Designing a Minibinder for a Bacteroidota Potassium Channel Domain

How does a small protein grip a surface of helices where leucines, methionines and aromatic rings are interspersed with polar groups? That is the problem posed by this target, a potassium channel domain-containing protein from Bacteroidota, and the binder meets it with two helices. All structures and binding changes here come from computational prediction, and none has been measured.

Target sequence: MALSVSLLTLLHGAQCTIWAATFYFNPNIDNLYSFEEAIYFSLITFTTVGYGDVVIDSEWKILAGLEAINGIMMVGWSTALMFSYLQIILKKNIAQ

Starting binder: MEEAKLDGHVAKSEGHQFKSDADVIAPVVDYQNNPSITLAERVKAVFKDLDKEGKQAKKDLKDMQDDAN

Predicted starting complex, target first:
Amino acid sequence: MALSVSLLTLLHGAQCTIWAATFYFNPNIDNLYSFEEAIYFSLITFTTVGYGDVVIDSEWKILAGLEAINGIMMVGWSTALMFSYLQIILKKNIAQ
Amino acid sequence: MEEAKLDGHVAKSEGHQFKSDADVIAPVVDYQNNPSITLAERVKAVFKDLDKEGKQAKKDLKDMQDDAN
């Protein structure tokens, strides 16, 4: 189970990085002054935290909203997968 | 041994999710490159991709449960 949790964490980190690259390399988005800041923005958006300290221009805000929707759905599916994993493990231990 | 099977299913589902994420990003990139295309068409394409992701995730979950039984 620890391996699967670690893999999910890495997957979500990779997803946030790809989204960060999408926004960082858009020449019309100039509020992201470094790739590190873009990653921060994506992390808080993907997880739906949205501290509001780093934001992008209003015409591109819908794209960040799409990232948030995608992120909550991905995390939801990951949670369901891990819940099923846990239930399978617990059923085997109890049955013994 | 049983954990190795479950870890395999998780890894397979993660591969599907990564591909699905790339599919969701494509309409976003298209909109950034071609802003004359309506935002509504790009949002619609994203929701179509999210529907595919949900169907794949449901299949991945069922596959893991079936293999455990």
């Amino acid at each position: 189970m620890a391996l699967s949790v670690s893999l999910l964490t890495l997957l979500h980190g990779a997803q946030c990085t790809i989204w960060a690259a999408t926004f960082y390399f858009n020449p019309n988005i100039d509020n992201l002054y470094s790739f590190e800041e873009a990653i921060y923005f994506s992390l808080i958006t993907f997880t739906t935290v949205g501290y509001g300290d780093v934001v992008i221009d209003s015409e591109w805000k819908i794209l960040a909203g799409l990232e948030a929707i995608n992120g909550i759905m991905m995390v939801g599916w990951s949670t369901a997968l891990m819940f099923s994993y846990l239930q399978i493990i617990l059923k085997k231990n109890i049955a013994q | 041994m049983e954990e190795a099977k479950l870890d395999g299913h998780v890894a397979k589902s993660e591969g599907h999710q990564f591909k699905s994420d790339a599919d969701v990003i494509a309409p976003v990139v298209d909109y950034q490159n071609n802003p004359s295309i309506t935002l509504a068409e790009r949002v619609k394409a994203v929701f179509k991709d999210l529907d595919k992701e949900g169907k794949q995730a449901k299949k991945d979950l069922k596959d893991m449960q079936d293999d455990a039984n």

Each step makes its substitutions in the best design so far, and they carry forward only if predicted binding improves.

What happens on changing leucine 61 to isoleucine in the binder's second helix? Predicted binding stays about the same. Both isomers rest against the target's Ala80 and Leu81, so this patch seems indifferent to where the side chain branches.

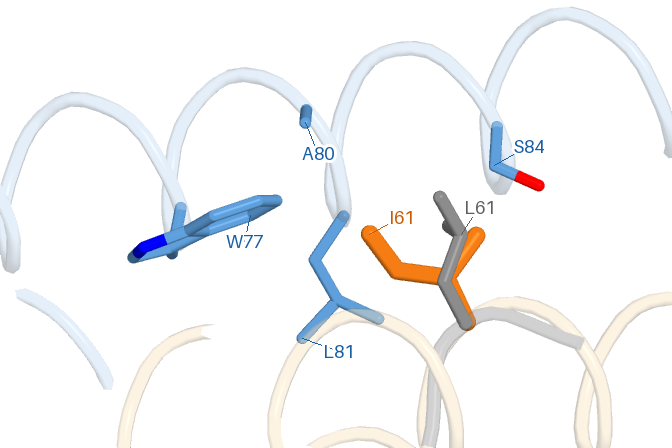
Leucine 61 to isoleucine, with the old side chain gray, the new one orange, and target Trp77, Ala80, Leu81 and Ser84 blue. Each close-up shows one of several predicted models, with close polar atoms joined by dashes; the text goes by what most predictions agree on, which may be fewer bonds.

What about serine 20 to tryptophan, in the first helix? Binding is predicted to hold steady. Serine only grazes target Met74, whereas tryptophan lies against it and hydrogen bonds to target Asn70. Nearby binder residues pick up target Trp77, but binder Leu50 and Met64 each give up a contact, perhaps offsetting the gains.

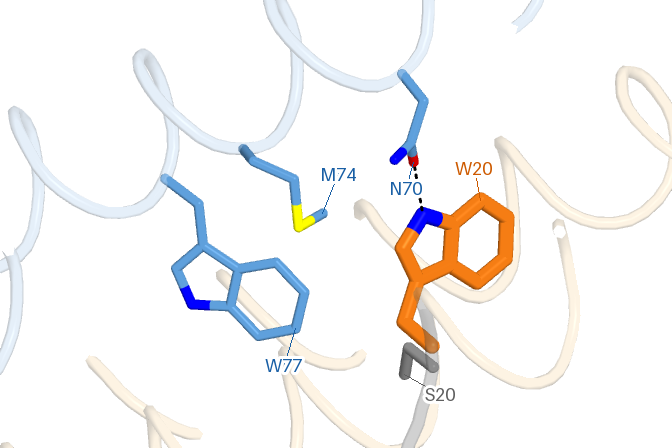
Serine 20 to tryptophan, beside target Asn70, Met74 and Trp77.

How does valine 28 to alanine fare, farther along that helix? The prediction is essentially unchanged. Alanine loses valine's packing against target Trp19 and Leu63, while binder Val29 and Gln32 find target Thr22 and Pro27, respectively. A shift in pose may compensate for the shorter side chain.

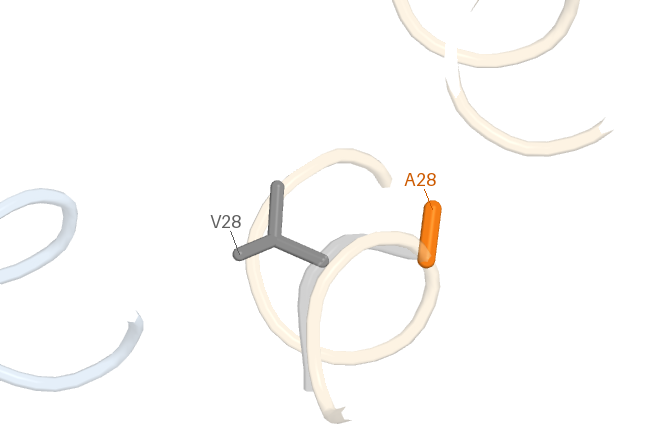
Valine 28 to alanine, with the old binder overlaid on the new pose.

What follows from pairing aspartate 21 to asparagine with glutamine 32 to valine? Modelled binding remains level. Asn21 keeps the hydrogen bond to target Asn70 but loses the one to Trp19. Val32 still touches target Asn26 and Trp60, without glutamine's bonds to Asn26 and the Thr22 backbone. These lost bonds from the first helix appear dispensable, at least in this combination.

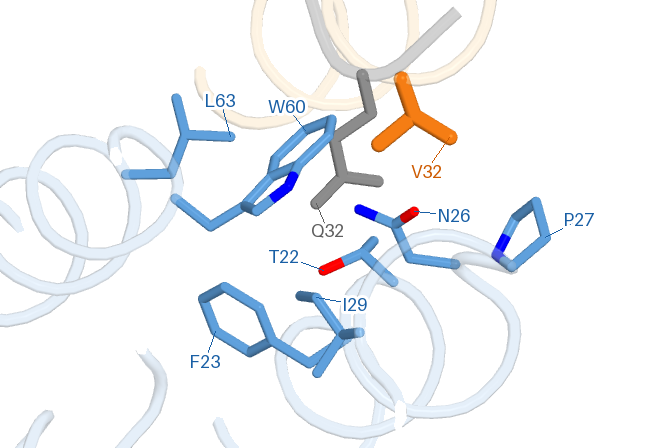
Glutamine 32 to valine, near target Thr22, Asn26, Trp60 and Leu63.

And aspartate 21 to lysine? This substitution is predicted to diminish binding. Aspartate hydrogen bonds to target Trp19 and Asn70, while the lysine variant cannot be placed reliably. Since asparagine is tolerated here, lysine's length or positive charge is a likelier cause than the loss of negative charge.

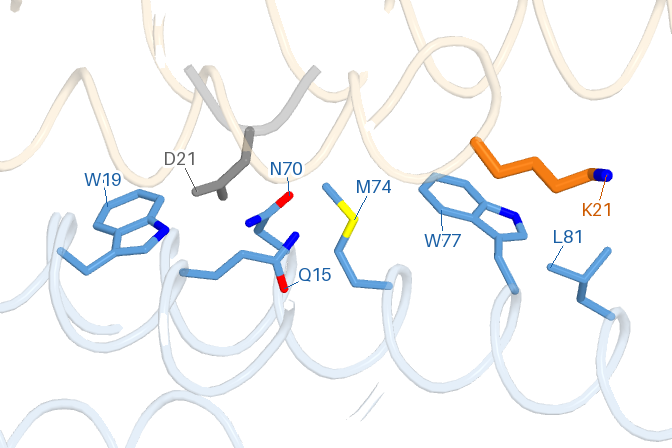
Aspartate 21 to lysine, overlaid on the earlier pose near target Gln15, Trp19, Asn70 and Met74.

What comes of serine 13 to valine together with valine 24 to leucine? The pair is predicted to diminish binding. In the first helix, Ser13 originally skims target Leu81 and Val24 sits against target Trp19 and Asn70. The variant has no dependable pose. Added bulk may crowd the interface, but neither substitution can be blamed alone.

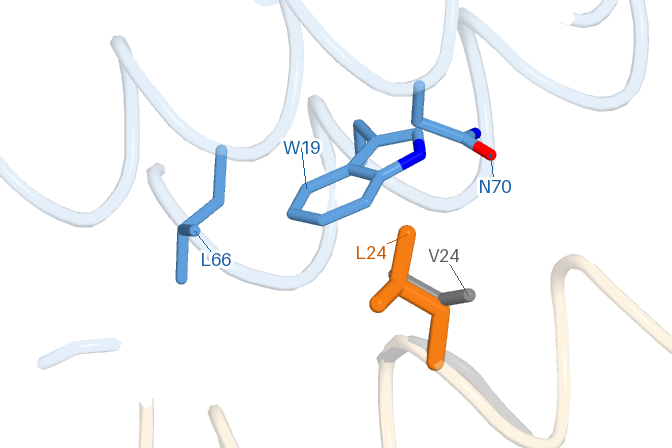
Valine 24 to leucine, with target Trp19, Leu66 and Asn70.

Does serine 20 to alanine make a difference? It is predicted to boost binding, giving a new best design so far. Alanine merely brushes target Met74 and Trp77, while binder Ser13 gains a hydrogen bond to Trp77 and binder His16 settles against that ring. Those neighboring gains also appear with tryptophan at 20, so they cannot be the whole explanation. Alanine may help by favoring the helix without adding bulk.

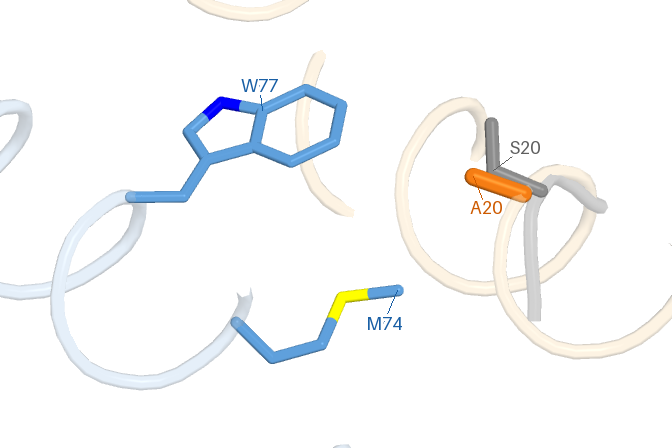
Serine 20 to alanine, next to target Met74 and Trp77.

With Ala20 in place, what does serine 13 to leucine do? It is predicted to diminish binding. Leucine retains contact with target Leu81 but cannot hydrogen bond to Trp77, and binder Leu6 and Val10 lose target Ile89 and Leu8, respectively. As the earlier valine variant also suggests, a larger side chain here may disturb how the helix sits.

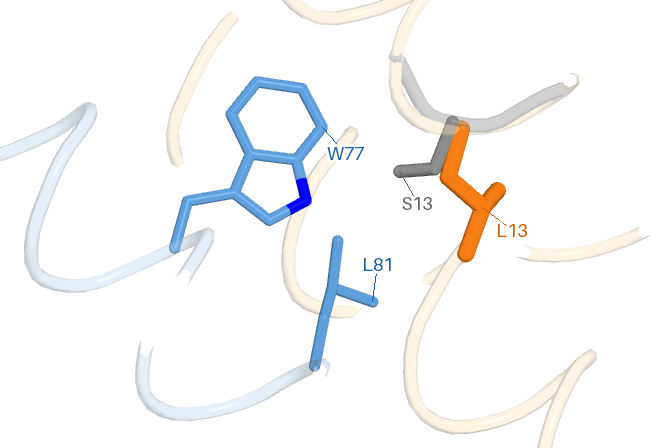
Serine 13 to leucine, facing target Trp77 and Leu81.

What is the effect of glutamate 14 to alanine plus glutamate 53 to alanine, one in each helix? Together they are predicted to boost binding, and both carry forward. Glu14 lies among target Leu7, Leu8 and Leu11, bonding to the Leu8 backbone, whereas Ala14 makes only glancing contact. Glu53 meets target Met74 and Trp77, and Ala53 keeps Trp77. Removing charge from these greasy surroundings plausibly outweighs the lost contacts, including binder Ser13's hydrogen bond, though each substitution's share is unknown.

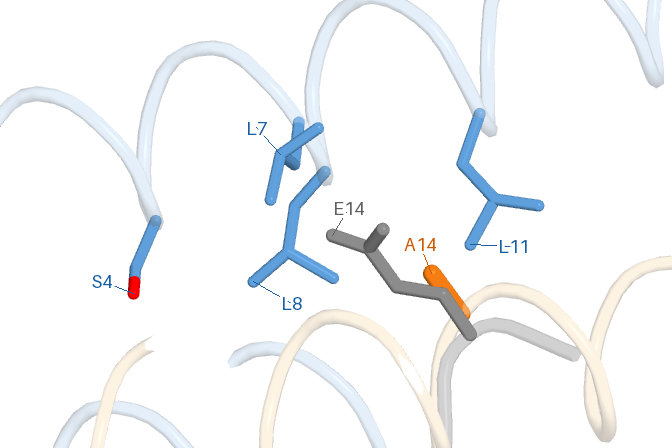
Glutamate 14 to alanine, opposite target Ser4, Leu7, Leu8 and Leu11.

How about alanine 57 to serine in the second helix? Expected binding hardly moves, so alanine stays. Either small residue leans on target Trp77, and the added hydroxyl finds no hydrogen bond partner on the target.

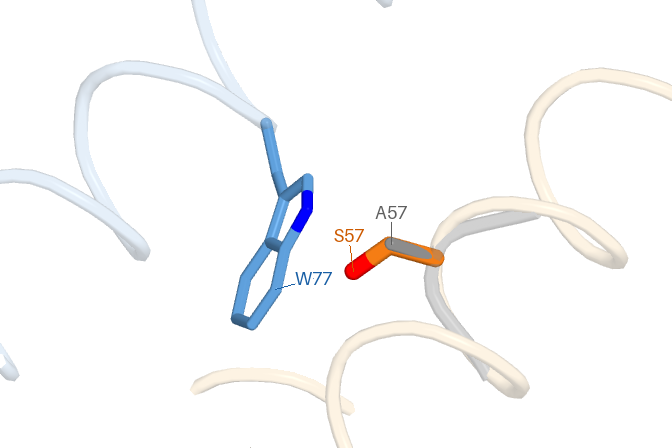
Alanine 57 to serine, beside target Trp77.

Where does alanine 14 to lysine lead? This step is predicted to diminish binding. Lysine reaches target Leu7, Leu8 and Leu11 and bonds to the Ser4 backbone, but binder Val10 loses its hold on target Leu8 and Leu81. Taken with the glutamate result, this suggests that a long, charged residue of either sign suits the leucine patch poorly, even when it touches more of it.

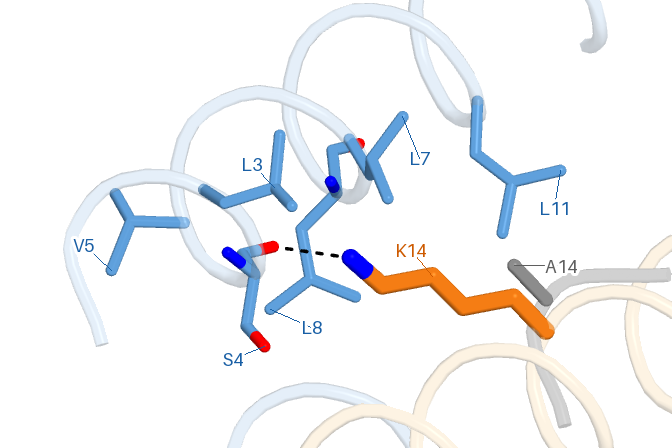
Alanine 14 to lysine, near target Ser4, Leu7, Leu8 and Leu11.

Does aspartate 7 to asparagine matter, early in the first helix? Predicted binding is much as before. The amide preserves the hydrogen bonds to target Ser4 and Tyr85 and the contact with Leu3, although packing against Tyr85 lapses. The negative charge seems unnecessary.

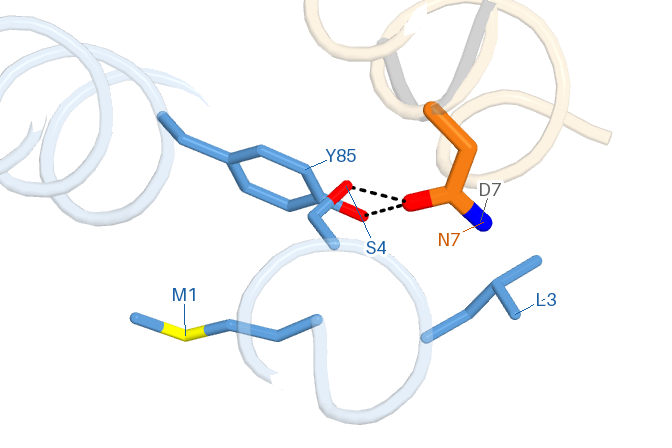
Aspartate 7 to asparagine, with target Met1, Leu3, Ser4 and Tyr85.

What results from glutamine 17 to lysine, midway along that helix? Binding is predicted to stay comparable. Glutamine's hydrogen bonds to target Gln15, Ser78 and the Met74 backbone disappear, while lysine stretches along target Leu11, Met74, Trp77 and Ser78. Packing by its hydrocarbon stem may make up the difference.

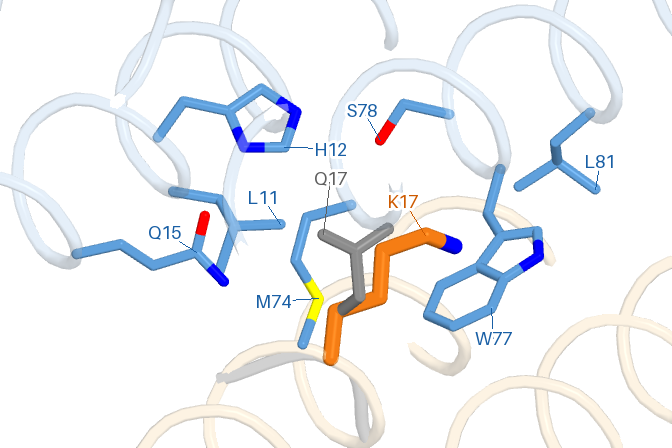
Glutamine 17 to lysine, among target Leu11, Gln15, Met74, Trp77 and Ser78.

What about glutamate 2 to serine, in the loop at the binder's amino terminus? It is predicted to boost binding and joins the best design so far. The salt bridge to target Lys92 is lost, and serine scarcely reaches that lysine, which instead hydrogen bonds to the backbone of binder Met1. An exposed salt bridge may be worth little, but the contacts do not clearly explain the gain.

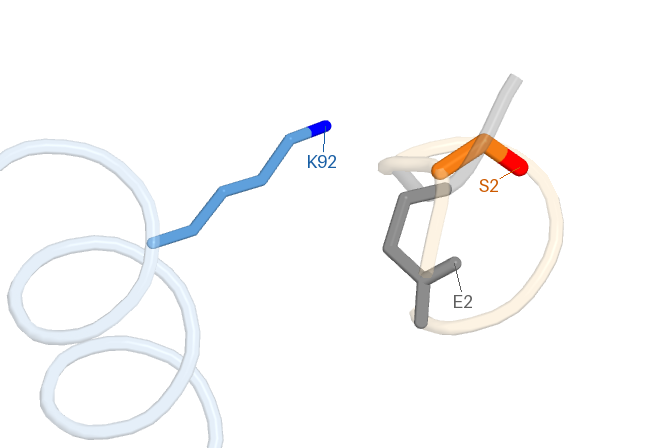
Glutamate 2 to serine, near target Lys92.

How do valine 24 to isoleucine and leucine 61 to isoleucine fare together? They leave computed binding about where it was. Ile24 keeps valine's contacts with target Trp19 and Asn70, and Ile61 touches target Ala80 as well as Leu81. Both sites apparently accept a similar branched hydrocarbon.

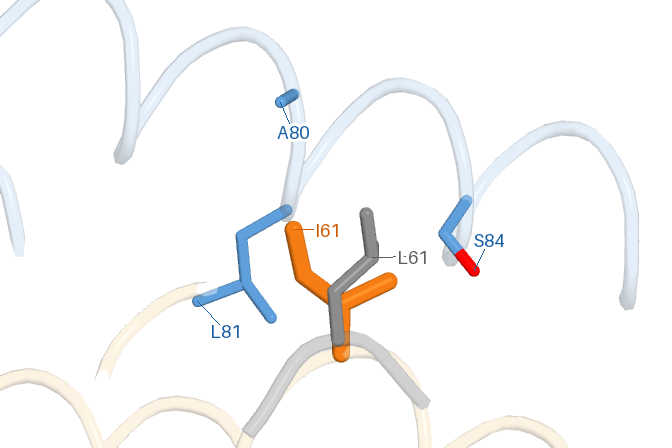
Leucine 61 to isoleucine, by target Ala80, Leu81 and Ser84.

And leucine 61 to isoleucine alone in this design? Again, no appreciable change is predicted. The added contact with target Ala80 brings no evident benefit, and comparison with the paired step suggests that isoleucine at binder position 24 is neutral too.

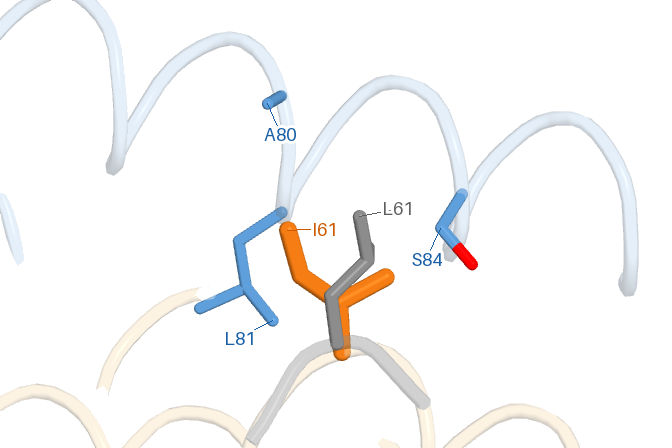
Leucine 61 to isoleucine, alongside target Ala80, Leu81 and Ser84.

What does arginine 42 to leucine do in the second helix? It is predicted to boost binding greatly, and it is kept. Arginine has no lasting contact with the target, whereas leucine nestles against target Leu66, which binder Val46 also touches. Binder Val29 gains target Thr22 as well. Leucine probably extends a nonpolar patch while removing a charge from its edge.

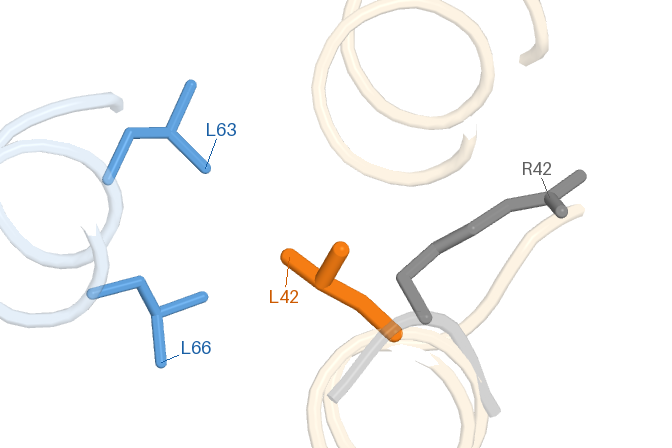
Arginine 42 to leucine, facing target Leu63 and Leu66.

What happens with glutamine 17 to methionine? Predicted binding is little altered, so glutamine remains. Methionine gives up the side-chain hydrogen bonds but contacts target Leu8, Leu11, Trp77, Ser78 and Leu81, and its backbone bonds to target Gln15. As with lysine, packing seems able to replace polar bonding here.

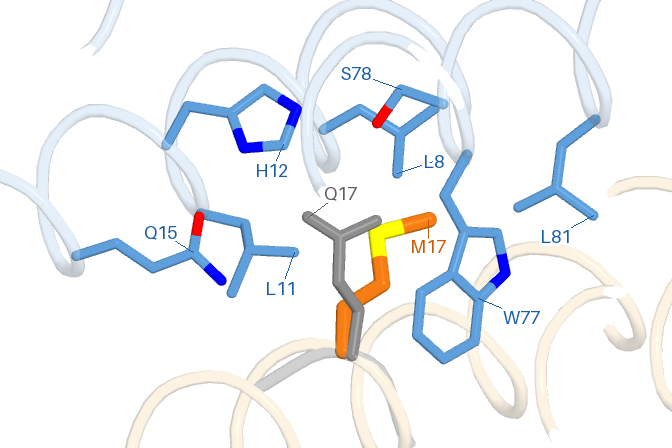
Glutamine 17 to methionine, amid target Leu8, Leu11, Gln15, Trp77, Ser78 and Leu81.

The best design overall carries Ser2, Ala14, Ala20, Leu42 and Ala53. It is predicted to bind far better than the start, with a confidently modelled interface.

Final binder: MSEAKLDGHVAKSAGHQFKADADVIAPVVDYQNNPSITLAELVKAVFKDLDKAGKQAKKDLKDMQDDAN

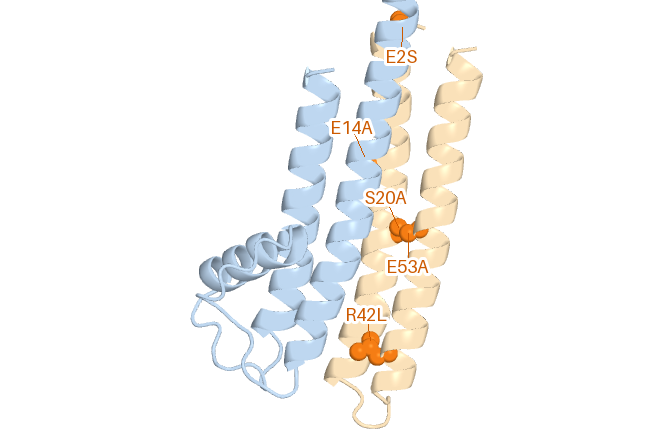
The final complex, with the target pale blue, the binder pale orange, and side chains that differ from the start as orange spheres.

The predictions favor a long nonpolar face with a few well-placed polar groups. On the binder's first helix, Leu6 and Val10 cover target Tyr85, Phe18 meets target Leu11 and Ile18, and Val24 and Ile25 lie against target Trp19. On the second, Leu42 and Val46 share target Leu66, while Leu50, Leu61 and Met64 continue the hydrophobic strip. Binder positions 7 and 21 suit aspartate or asparagine for hydrogen bonding, and position 17 accepts long side chains of varied polarity.

Small residues are favored at binder positions 13 and 20 near target Trp77, as are alanines at 14 and 53 taken together, and serine at 2. The choices to avoid, by these predictions, are bulk at 13, lysine at 21, and long charged side chains beside the target's leucines, as with glutamate or lysine at 14 and arginine at 42.